# Side-chain replacements in a minibinder against an ArsR family regulator

The binder covered a largely helical surface of a DNA-binding ArsR family transcriptional regulator from Pseudomonadota. Leucine, isoleucine, valine and methionine side chains made much of this surface nonpolar, with polar residues among them and loops alongside.

Target sequence: MVDSIESSRAVGALGALAQEHRLAVFRLLVQAGPEGLAAGEVSARLGVPPSSLSFHLAQLAQAGLVSQERRSRSIIYRADLAAMNALIGYLTENCCGGIDCGVEGVACDAASEPALGAA

Starting sequence of the 75-residue binder: PSMEEVERWIGQIGFQIMLMQMEEALRRGMKFSKSEEPRYLRWERKLLILMQGVDEEIVRRHVERFKELLDLLTN

Computed backbone of the complex, before any changes:
């Protein structure tokens, strides 16, 4: 199938999540919701040293899984749930090609159903 | 961690995100519209596909919580 840009993006995202601390960071940022967290709060909550955390956040950001916003004297990090929706859609695309998507004309494209970002 | 292992983590994270959104909606006193209920049912199904191989007890607890929240948000 698959040397498409979507495939390369999915492999990058999977690689970024394939480390316990990066996975924990991402999960924490999801839980924080649209407010996000500063790096110091993530470091304190997870017990990950600030130097290691900055590397993990950079890896997640490079993969498109985390965005950042400059606020006054700090940078606020957020999970990018549209990217997560796209990843889930990619990973389930073969299973959903005929099963879940046919009834109401809804594709198994998680990127088009932003349930993970609405709250 | 293998690719299958990462996929199972992604499925679990996605399910937890869905549950968190449903819990927040309930705390706000919201109800699901006619379009939201089937969207969440489809999302649950996709996430369970990714969670194949996850411990059955973990999956059961997630599914039970989803059903409870969906019932509260639609009724």
């Amino acid at each position: 199938m698959v040397d498409s840009i979507e495939s390369s993006r999915a492999v990058g995202a999977l690689g970024a999540l394939a480390q316990e601390h990066r996975l924990a960071v991402f999960r924490l940022l999801v839980q924080a919701g649209p407010e996000g967290l500063a790096a110091g709060e993530v470091s304190a909550r997870l017990g990950v040293p600030p130097s290691s955390l900055s590397f993990h956040l950079a890896q997640l950001a490079q993969a498109g899984l985390v965005s950042q916003e400059r606020r006054s004297r700090s940078i606020i990090y957020r999970a990018d749930l549209a990217a997560m929706n796209a990843l889930i859609g990619y990973l389930t695309e073969n299973c959903c090609g005929g099963i879940d998507c046919g009834v109401e004309g809804v594709a198994c494209d998680a990127a088009s159903e932003p349930a993970l970002g609405a709250a | 961690p293998s690719m299958e292992e990462v996929e199972r983590w992604i499925g679990q994270i996605g399910f937890q995100i869905m549950l968190m959104q449903m819990e927040e909606a309930l705390r706000r006193g919201m109800k699901f519209s006619k379009s939201e209920e089937p969207r969440y049912l489809r999302w649950e199904r996709k996430l369970l596909i990714l969670m194949q191989g996850v411990d059955e007890e973990i999956v059961r607890r997630h599914v039970e919580r989803f059903k409870e929240l969906l019932d509260l948000l639609t009724n």

In the starting model, binder helix 1 lay against target residues including Leu14, Leu23, Val30 and Met84, while helix 2 met target Ile88, Leu91 and Thr92. All structures and effects on binding were computed, and none was tested experimentally. Each design was compared with the parent sequence, meaning the best sequence up to that point. All replacements were in the binder.

## 1. p.Met18Trp and p.Lys46Thr

The design combining p.Met18Trp and p.Lys46Thr scored below the parent sequence. Binder Met18 in helix 1 had only grazed target Leu116, whereas Lys46 in binder helix 2 had rested on target Thr92. The variant could not be placed reliably on the target. Threonine may have lacked the reach of lysine, although the bulky tryptophan could also have been responsible.

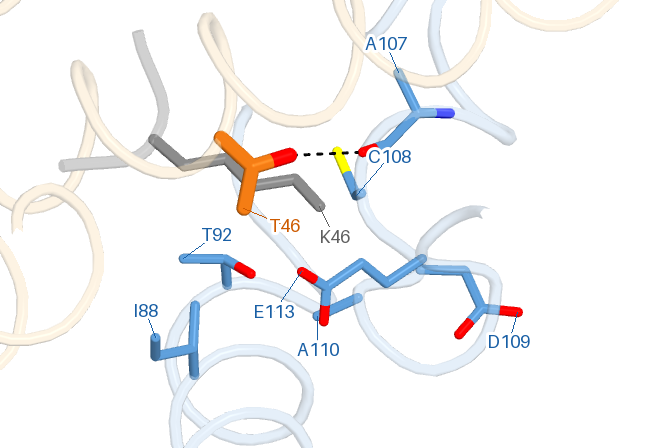
The p.Lys46Thr replacement is shown with the old side chain in gray, the new one in orange and target residues, including Ile88 and Thr92, in blue. Only one of the repeated predictions is pictured each time, with dashes for its possible hydrogen bonds; the text counts only contacts that most of the models share.

## 2. p.Gln21Leu and p.Arg28Trp

Together, p.Gln21Leu and p.Arg28Trp were expected to reduce affinity. In binder helix 1, Gln21 had lain against target Leu116 and hydrogen-bonded to its backbone, while Arg28 had no consistent partner on the target. A leucine side chain cannot form that bond, but the new binding arrangement was uncertain and neither replacement could be singled out.

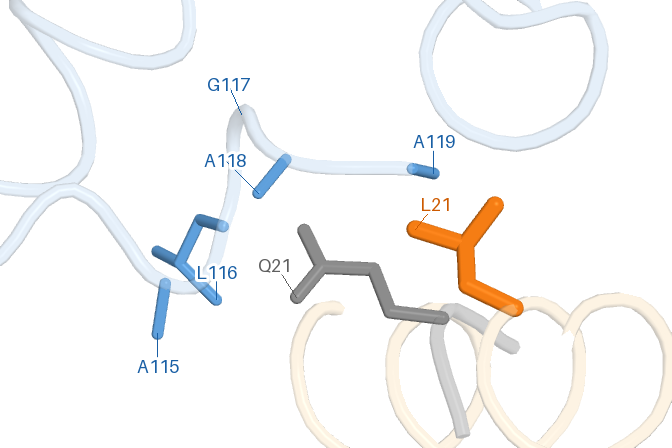
The p.Gln21Leu variant is overlaid on the earlier pose beside target Ala115 to Ala119.

## 3. p.Glu7Tyr and p.Gln21Met

A weaker binder was expected from p.Glu7Tyr with p.Gln21Met, both in helix 1. Binder Glu7 had contacted target Leu91, and tyrosine put a larger, stiffer group in its place. Methionine kept roughly the length of binder Gln21 but lacked the amide that had bonded to target Leu116. No dependable complex emerged to show how either was accommodated.

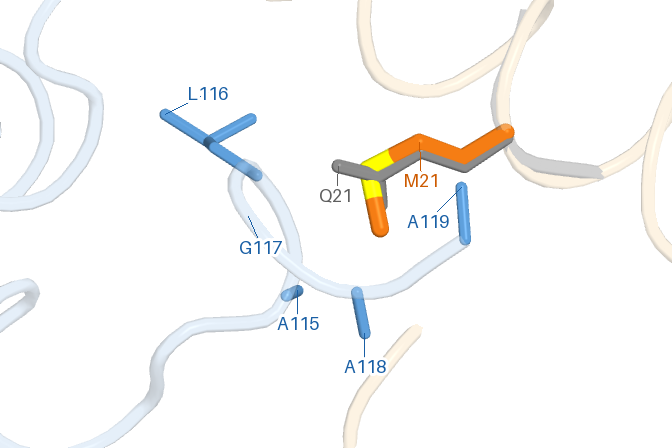
The p.Gln21Met variant is superimposed on the earlier pose near target Leu116 and its neighbors.

## 4. p.Met20Thr and p.Lys46Tyr

With p.Met20Thr and p.Lys46Tyr, the design scored below the parent sequence. Binder Met20 had reached from helix 1 to target Gln31, and binder Lys46 from helix 2 to target Thr92. Both are long and flexible, so a short branched residue and a rigid ring may have fitted less readily. The variant's placement was too uncertain to confirm this.

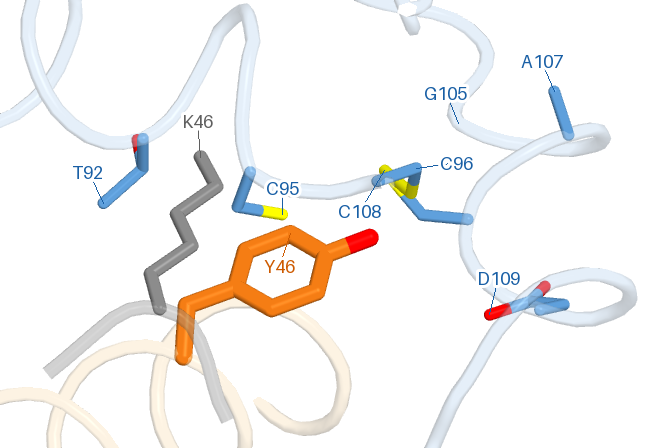
The p.Lys46Tyr replacement appears with target residues including Thr92, Cys95 and Cys108.

## 5. p.Trp9Gly and p.Gln21Met

The pairing of p.Trp9Gly and p.Gln21Met was expected to reduce affinity. It removed the ring of binder Trp9, which had covered target Leu23, and the amide that had bonded to target Leu116. Modeling did not settle on a binding mode. Glycine may also have loosened helix 1, since its flexible backbone makes helix formation more costly.

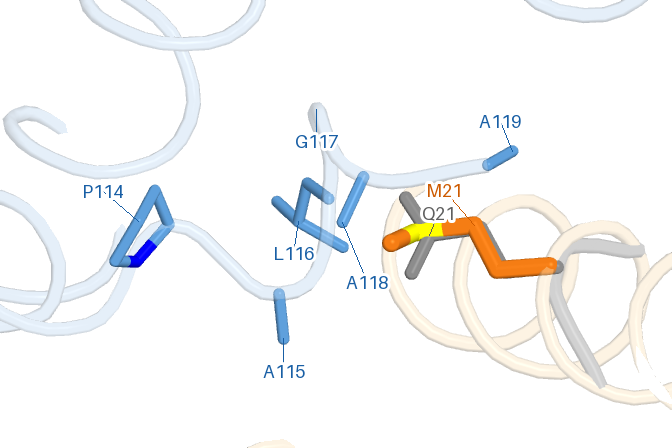
The p.Gln21Met side chain is shown near target Pro114 to Ala119, with the variant aligned to the earlier pose.

## 6. p.Gly14Asp and p.Ile17Val

The design carrying p.Gly14Asp and p.Ile17Val was expected to be a weaker binder. In binder helix 1, Gly14 had lightly touched target Met84 and Leu116, and binder Ile17 had sat against target Val30 and Leu116. The new contacts could not be assigned. Plausible costs included a charge brought close to nonpolar side chains and the shorter reach of valine.

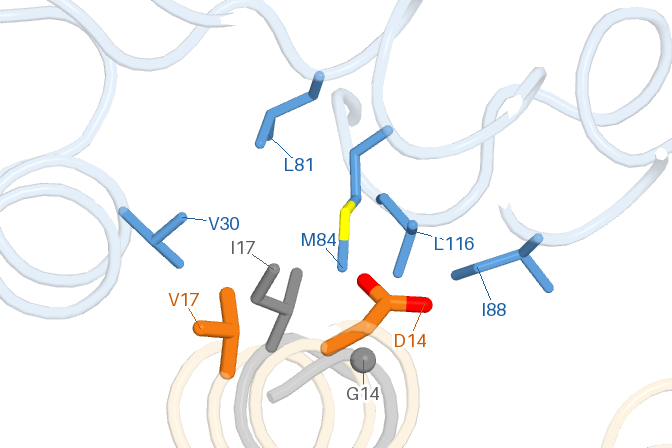
The p.Ile17Val and p.Gly14Asp replacements are overlaid on the earlier pose among target Val30, Leu81, Met84, Ile88 and Leu116.

## 7. p.Met18Tyr and p.Arg39Phe

After p.Met18Tyr and p.Arg39Phe, the design scored about level with the parent sequence. Binder Tyr18 lay against target Ala115 and Leu116, where methionine had made only a glancing contact. Binder Met22 and Phe32 also reached target Leu116, and binder Ile17 gained target Leu81. In helix 2, however, binder Phe39 did not keep arginine's contact with target Glu113, and binder Arg42 lost its salt bridge to that residue. The gains and losses may have cancelled, and the starting sequence remained the parent.

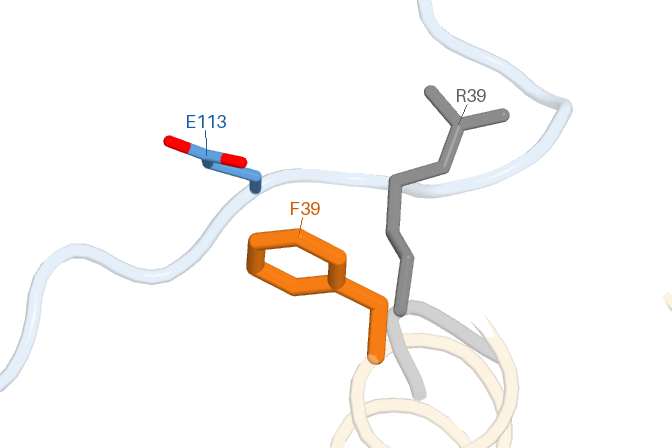
The p.Arg39Phe replacement is shown with target Glu113, with the old binder fitted onto the new pose.

## 8. p.Gly14Phe and p.Ile49Leu

Reduced affinity was expected for p.Gly14Phe with p.Ile49Leu. Binder Gly14 had lain close to target Met84, so a phenyl ring there may have crowded the interface. Binder Ile49 in helix 2 had contacted target Cys95, and leucine preserved its nonpolar character while moving the branch point. Without a trustworthy model of the complex, the crowding remained an inference.

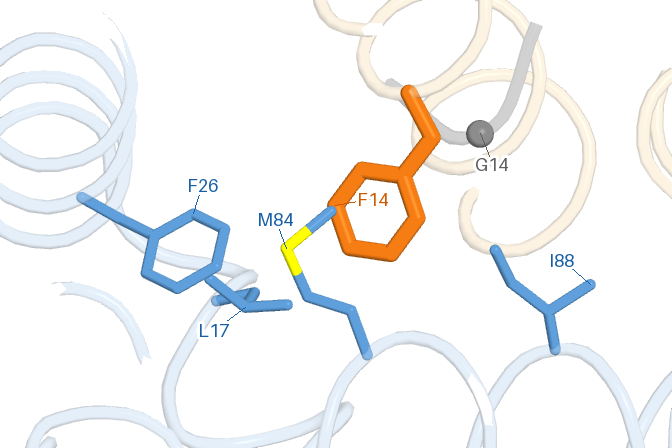
The p.Gly14Phe replacement is drawn with target Leu17, Phe26, Met84 and Ile88.

## 9. p.Pro38Arg

The single replacement p.Pro38Arg scored far above the parent sequence and was carried forward. Neither proline nor arginine at this helix 2 position made a lasting contact with the target. Elsewhere, binder Ile17 gained target Leu81, binder Glu7 drew back from target Leu91, and binder Arg42 lost its salt bridge with target Glu113.

These changes did not account for so large an effect. Proline restricts the backbone and lacks an amide hydrogen, whereas arginine favors helices, so the replacement may have helped helix 2 adopt a shape suited to the target.

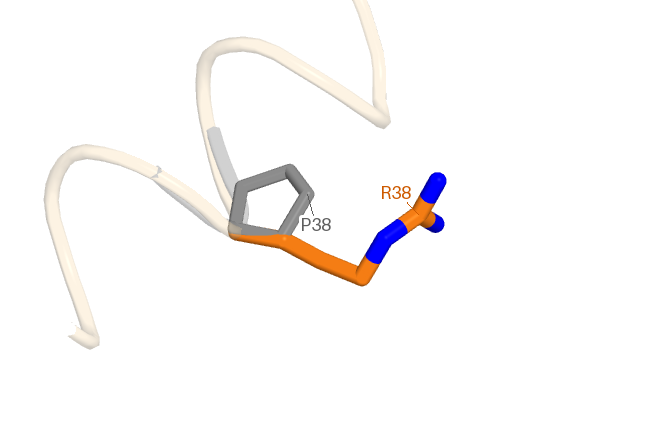
The p.Pro38Arg site is shown with the old binder aligned to the new pose and no target residue near enough to draw.

## 10. p.Lys46Glu and p.Val63Met

Adding p.Lys46Glu and p.Val63Met was expected to reduce affinity sharply. In the new parent sequence, binder Lys46 lay against target Thr92 and hydrogen-bonded to both its side chain and its backbone. Glutamate reversed the charge and could not donate those bonds, and no reliable complex was obtained. Binder Val63 in helix 3 had no regular target contact, but an indirect effect of methionine could not be excluded.

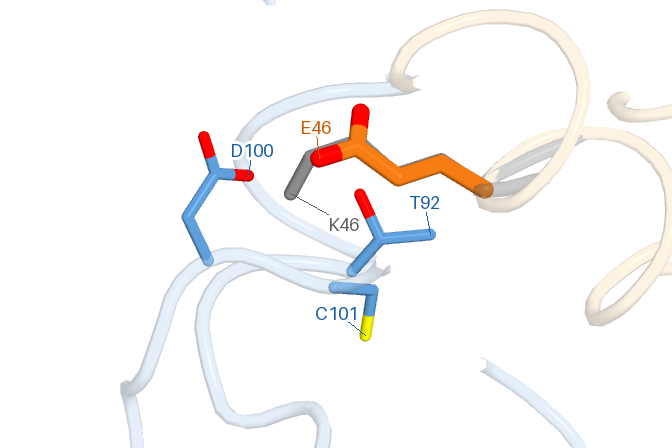
The p.Lys46Glu variant is placed on the earlier pose beside target Thr92, Asp100 and Cys101.

## 11. p.Val63Glu

On its own, p.Val63Glu scored far below the parent sequence. Binder Val63 had made no persistent contact with the target, and the variant had no well-defined position on it, so contacts did not explain the result. A charged side chain in place of a small nonpolar one may have disturbed the way helix 3 supported the binder's fold.

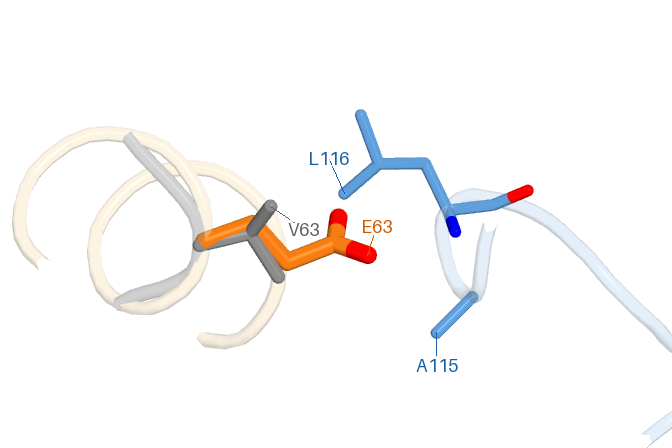
The p.Val63Glu variant is overlaid on the earlier pose, with target Ala115 and Leu116 drawn.

## 12. p.Glu7Ile and p.Trp9Ala

The design with p.Glu7Ile and p.Trp9Ala was expected to be a much stronger binder and became the parent sequence. Binder Glu7 had skimmed target Leu91, and isoleucine similarly only brushed target Ile99. Binder Trp9 had contacted target Ala18 and Leu23, of which alanine retained Leu23.

The binder also shifted, bringing its Pro1, Val6 and Ile13 against target Gln19, Leu17 and Val30, respectively, while binder Leu50 left target Leu91. A small, helix-favoring alanine may have let helix 1 settle better without the flexibility of the glycine in design 5. Isoleucine may also have suited the nonpolar surroundings better than glutamate. Neither replacement was tested alone.

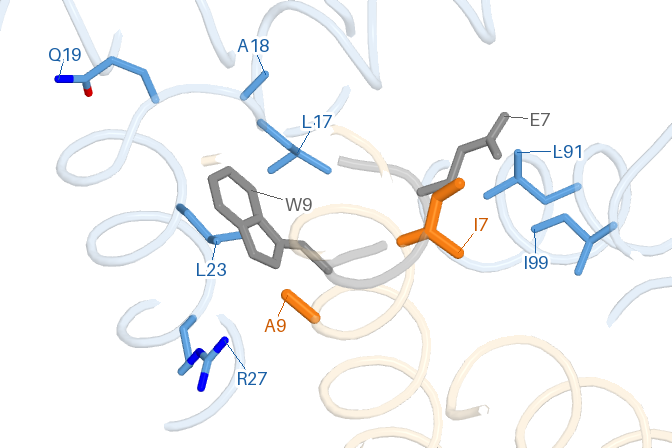
The p.Trp9Ala and p.Glu7Ile replacements appear with target residues including Ala18, Leu23, Leu91 and Ile99.

## 13. p.Arg42Tyr

The p.Arg42Tyr replacement was expected to reduce affinity. In this parent sequence, binder Arg42 in helix 2 again formed a salt bridge with target Glu113, whereas tyrosine made only marginal contacts with target Cys101, Cys108 and Glu113. The binder moved, and its Ile17 and Met20 lost target Met84 and Val30, respectively. Binder Lys46 gained a hydrogen bond to target Thr92, and binder Leu50 regained target Leu91. Because designs 7 and 9 had lost the salt bridge without a net penalty, poorer helix 1 packing may have mattered as much as the missing charge.

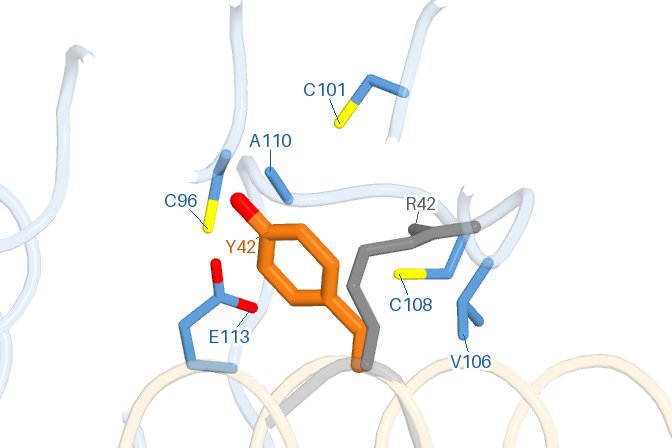
The p.Arg42Tyr replacement is shown near target Cys101, Cys108 and Glu113, with the old binder superimposed on the new pose.

## 14. p.Leu47Val and p.Leu50Asn

A much weaker binder was expected from p.Leu47Val with p.Leu50Asn. Both leucines in binder helix 2 had pressed against target Ile88, and binder Leu50 had also met target Thr92. Valine scarcely reached target Ile88, and asparagine only skirted target Ile88, Leu91 and Thr92. Shortening one side chain and making the other polar probably left this nonpolar patch poorly covered, although their separate contributions were unknown.

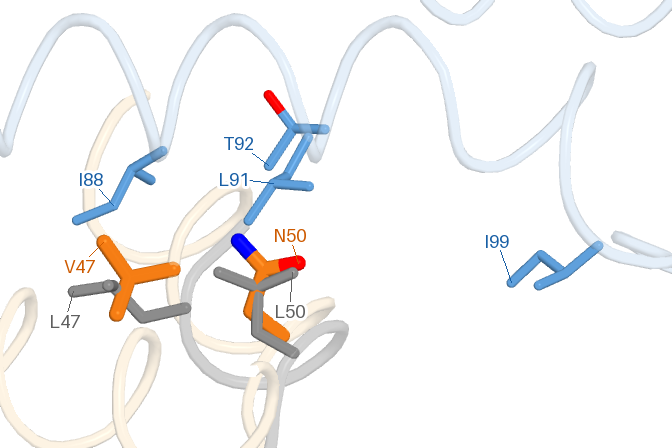
The p.Leu50Asn and p.Leu47Val replacements are drawn with target Ile88, Leu91, Thr92 and Ile99.

## 15. p.Gln21Met and p.Trp43Phe

Combining p.Gln21Met with p.Trp43Phe gave a design that scored below the parent sequence. Binder Trp43 in helix 2 had spanned target Asn85, Ile88, Gly89 and Leu116, of which phenylalanine kept only Ile88. Binder Gln21 by then made only faint contacts with target Leu81, Leu116 and Ala119, and methionine held none. Binder Ile17 also lost target Met84, and binder Met20 lost target Val30 and Gln31, although binder Leu50 gained target Leu91. The smaller ring was a plausible cause, but p.Gln21Met had also featured in two earlier unfavorable designs.

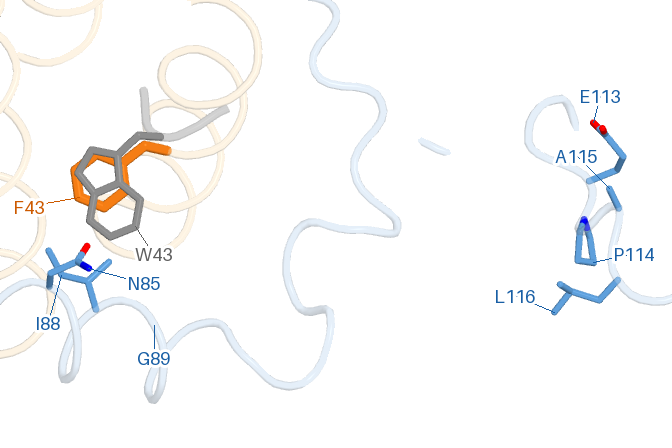
The p.Trp43Phe replacement appears with target residues including Asn85, Ile88, Gly89 and Leu116.

## 16. p.Glu4Pro and p.Gln21Glu

Jointly, p.Glu4Pro and p.Gln21Glu were expected to enhance affinity, and both were retained. Binder position 4 had no stable target contact before or after, and binder Glu21 gave up the faint contacts of glutamine. Binder Ile10 exchanged target Leu87 for Ile88, while binder Met3 lost target Leu14. These changes offered no clear explanation. Proline is often tolerated in the first turn of a helix and may have steadied the start of helix 1, but its effect was not isolated.

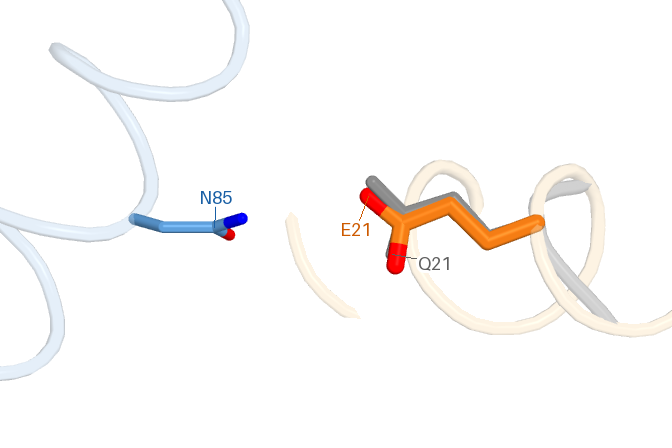
The p.Gln21Glu replacement is shown with target Asn85, with the old binder overlaid on the new pose.

## The resulting sequence and the target's preferences

Design 16 was the best overall. It carried p.Glu4Pro, p.Glu7Ile, p.Trp9Ala, p.Gln21Glu and p.Pro38Arg, scored far above the starting sequence and had a confidently predicted interface.

Final sequence: PSMPEVIRAIGQIGFQIMLMEMEEALRRGMKFSKSEERRYLRWERKLLILMQGVDEEIVRRHVERFKELLDLLTN

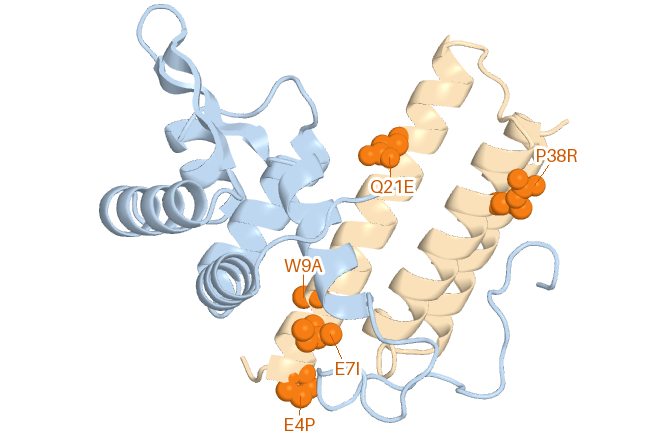
The whole final complex is shown with the target in pale blue, the binder in pale orange and the side chains that differ from the start as orange spheres.

The predictions favored a mostly nonpolar binder face spread across two helices. On helix 1, binder Val6, Ile7, Ile10, Ile13, Ile17 and Met20 covered a surface that included target Leu17, Phe26, Val30, Leu81, Met84 and Leu91, while a small alanine at binder position 9 met target Leu23. On helix 2, the preferred binder residues were a broad tryptophan at 43 and leucines at 47 and 50, all around target Ile88. Binder Lys46 supplied a long, flexible side chain at target Thr92, and binder Ile49 met target Val106 and Cys108.

Beyond this face, the predictions favored arginine over proline at binder position 38, arginine over tyrosine at 42 and valine over glutamate at 63, each tested singly. Paired replacements argued more tentatively for avoiding glycine at binder position 9, bulk or charge at 14, loss of the lysine at 46, and smaller or more polar side chains at 43, 47 and 50.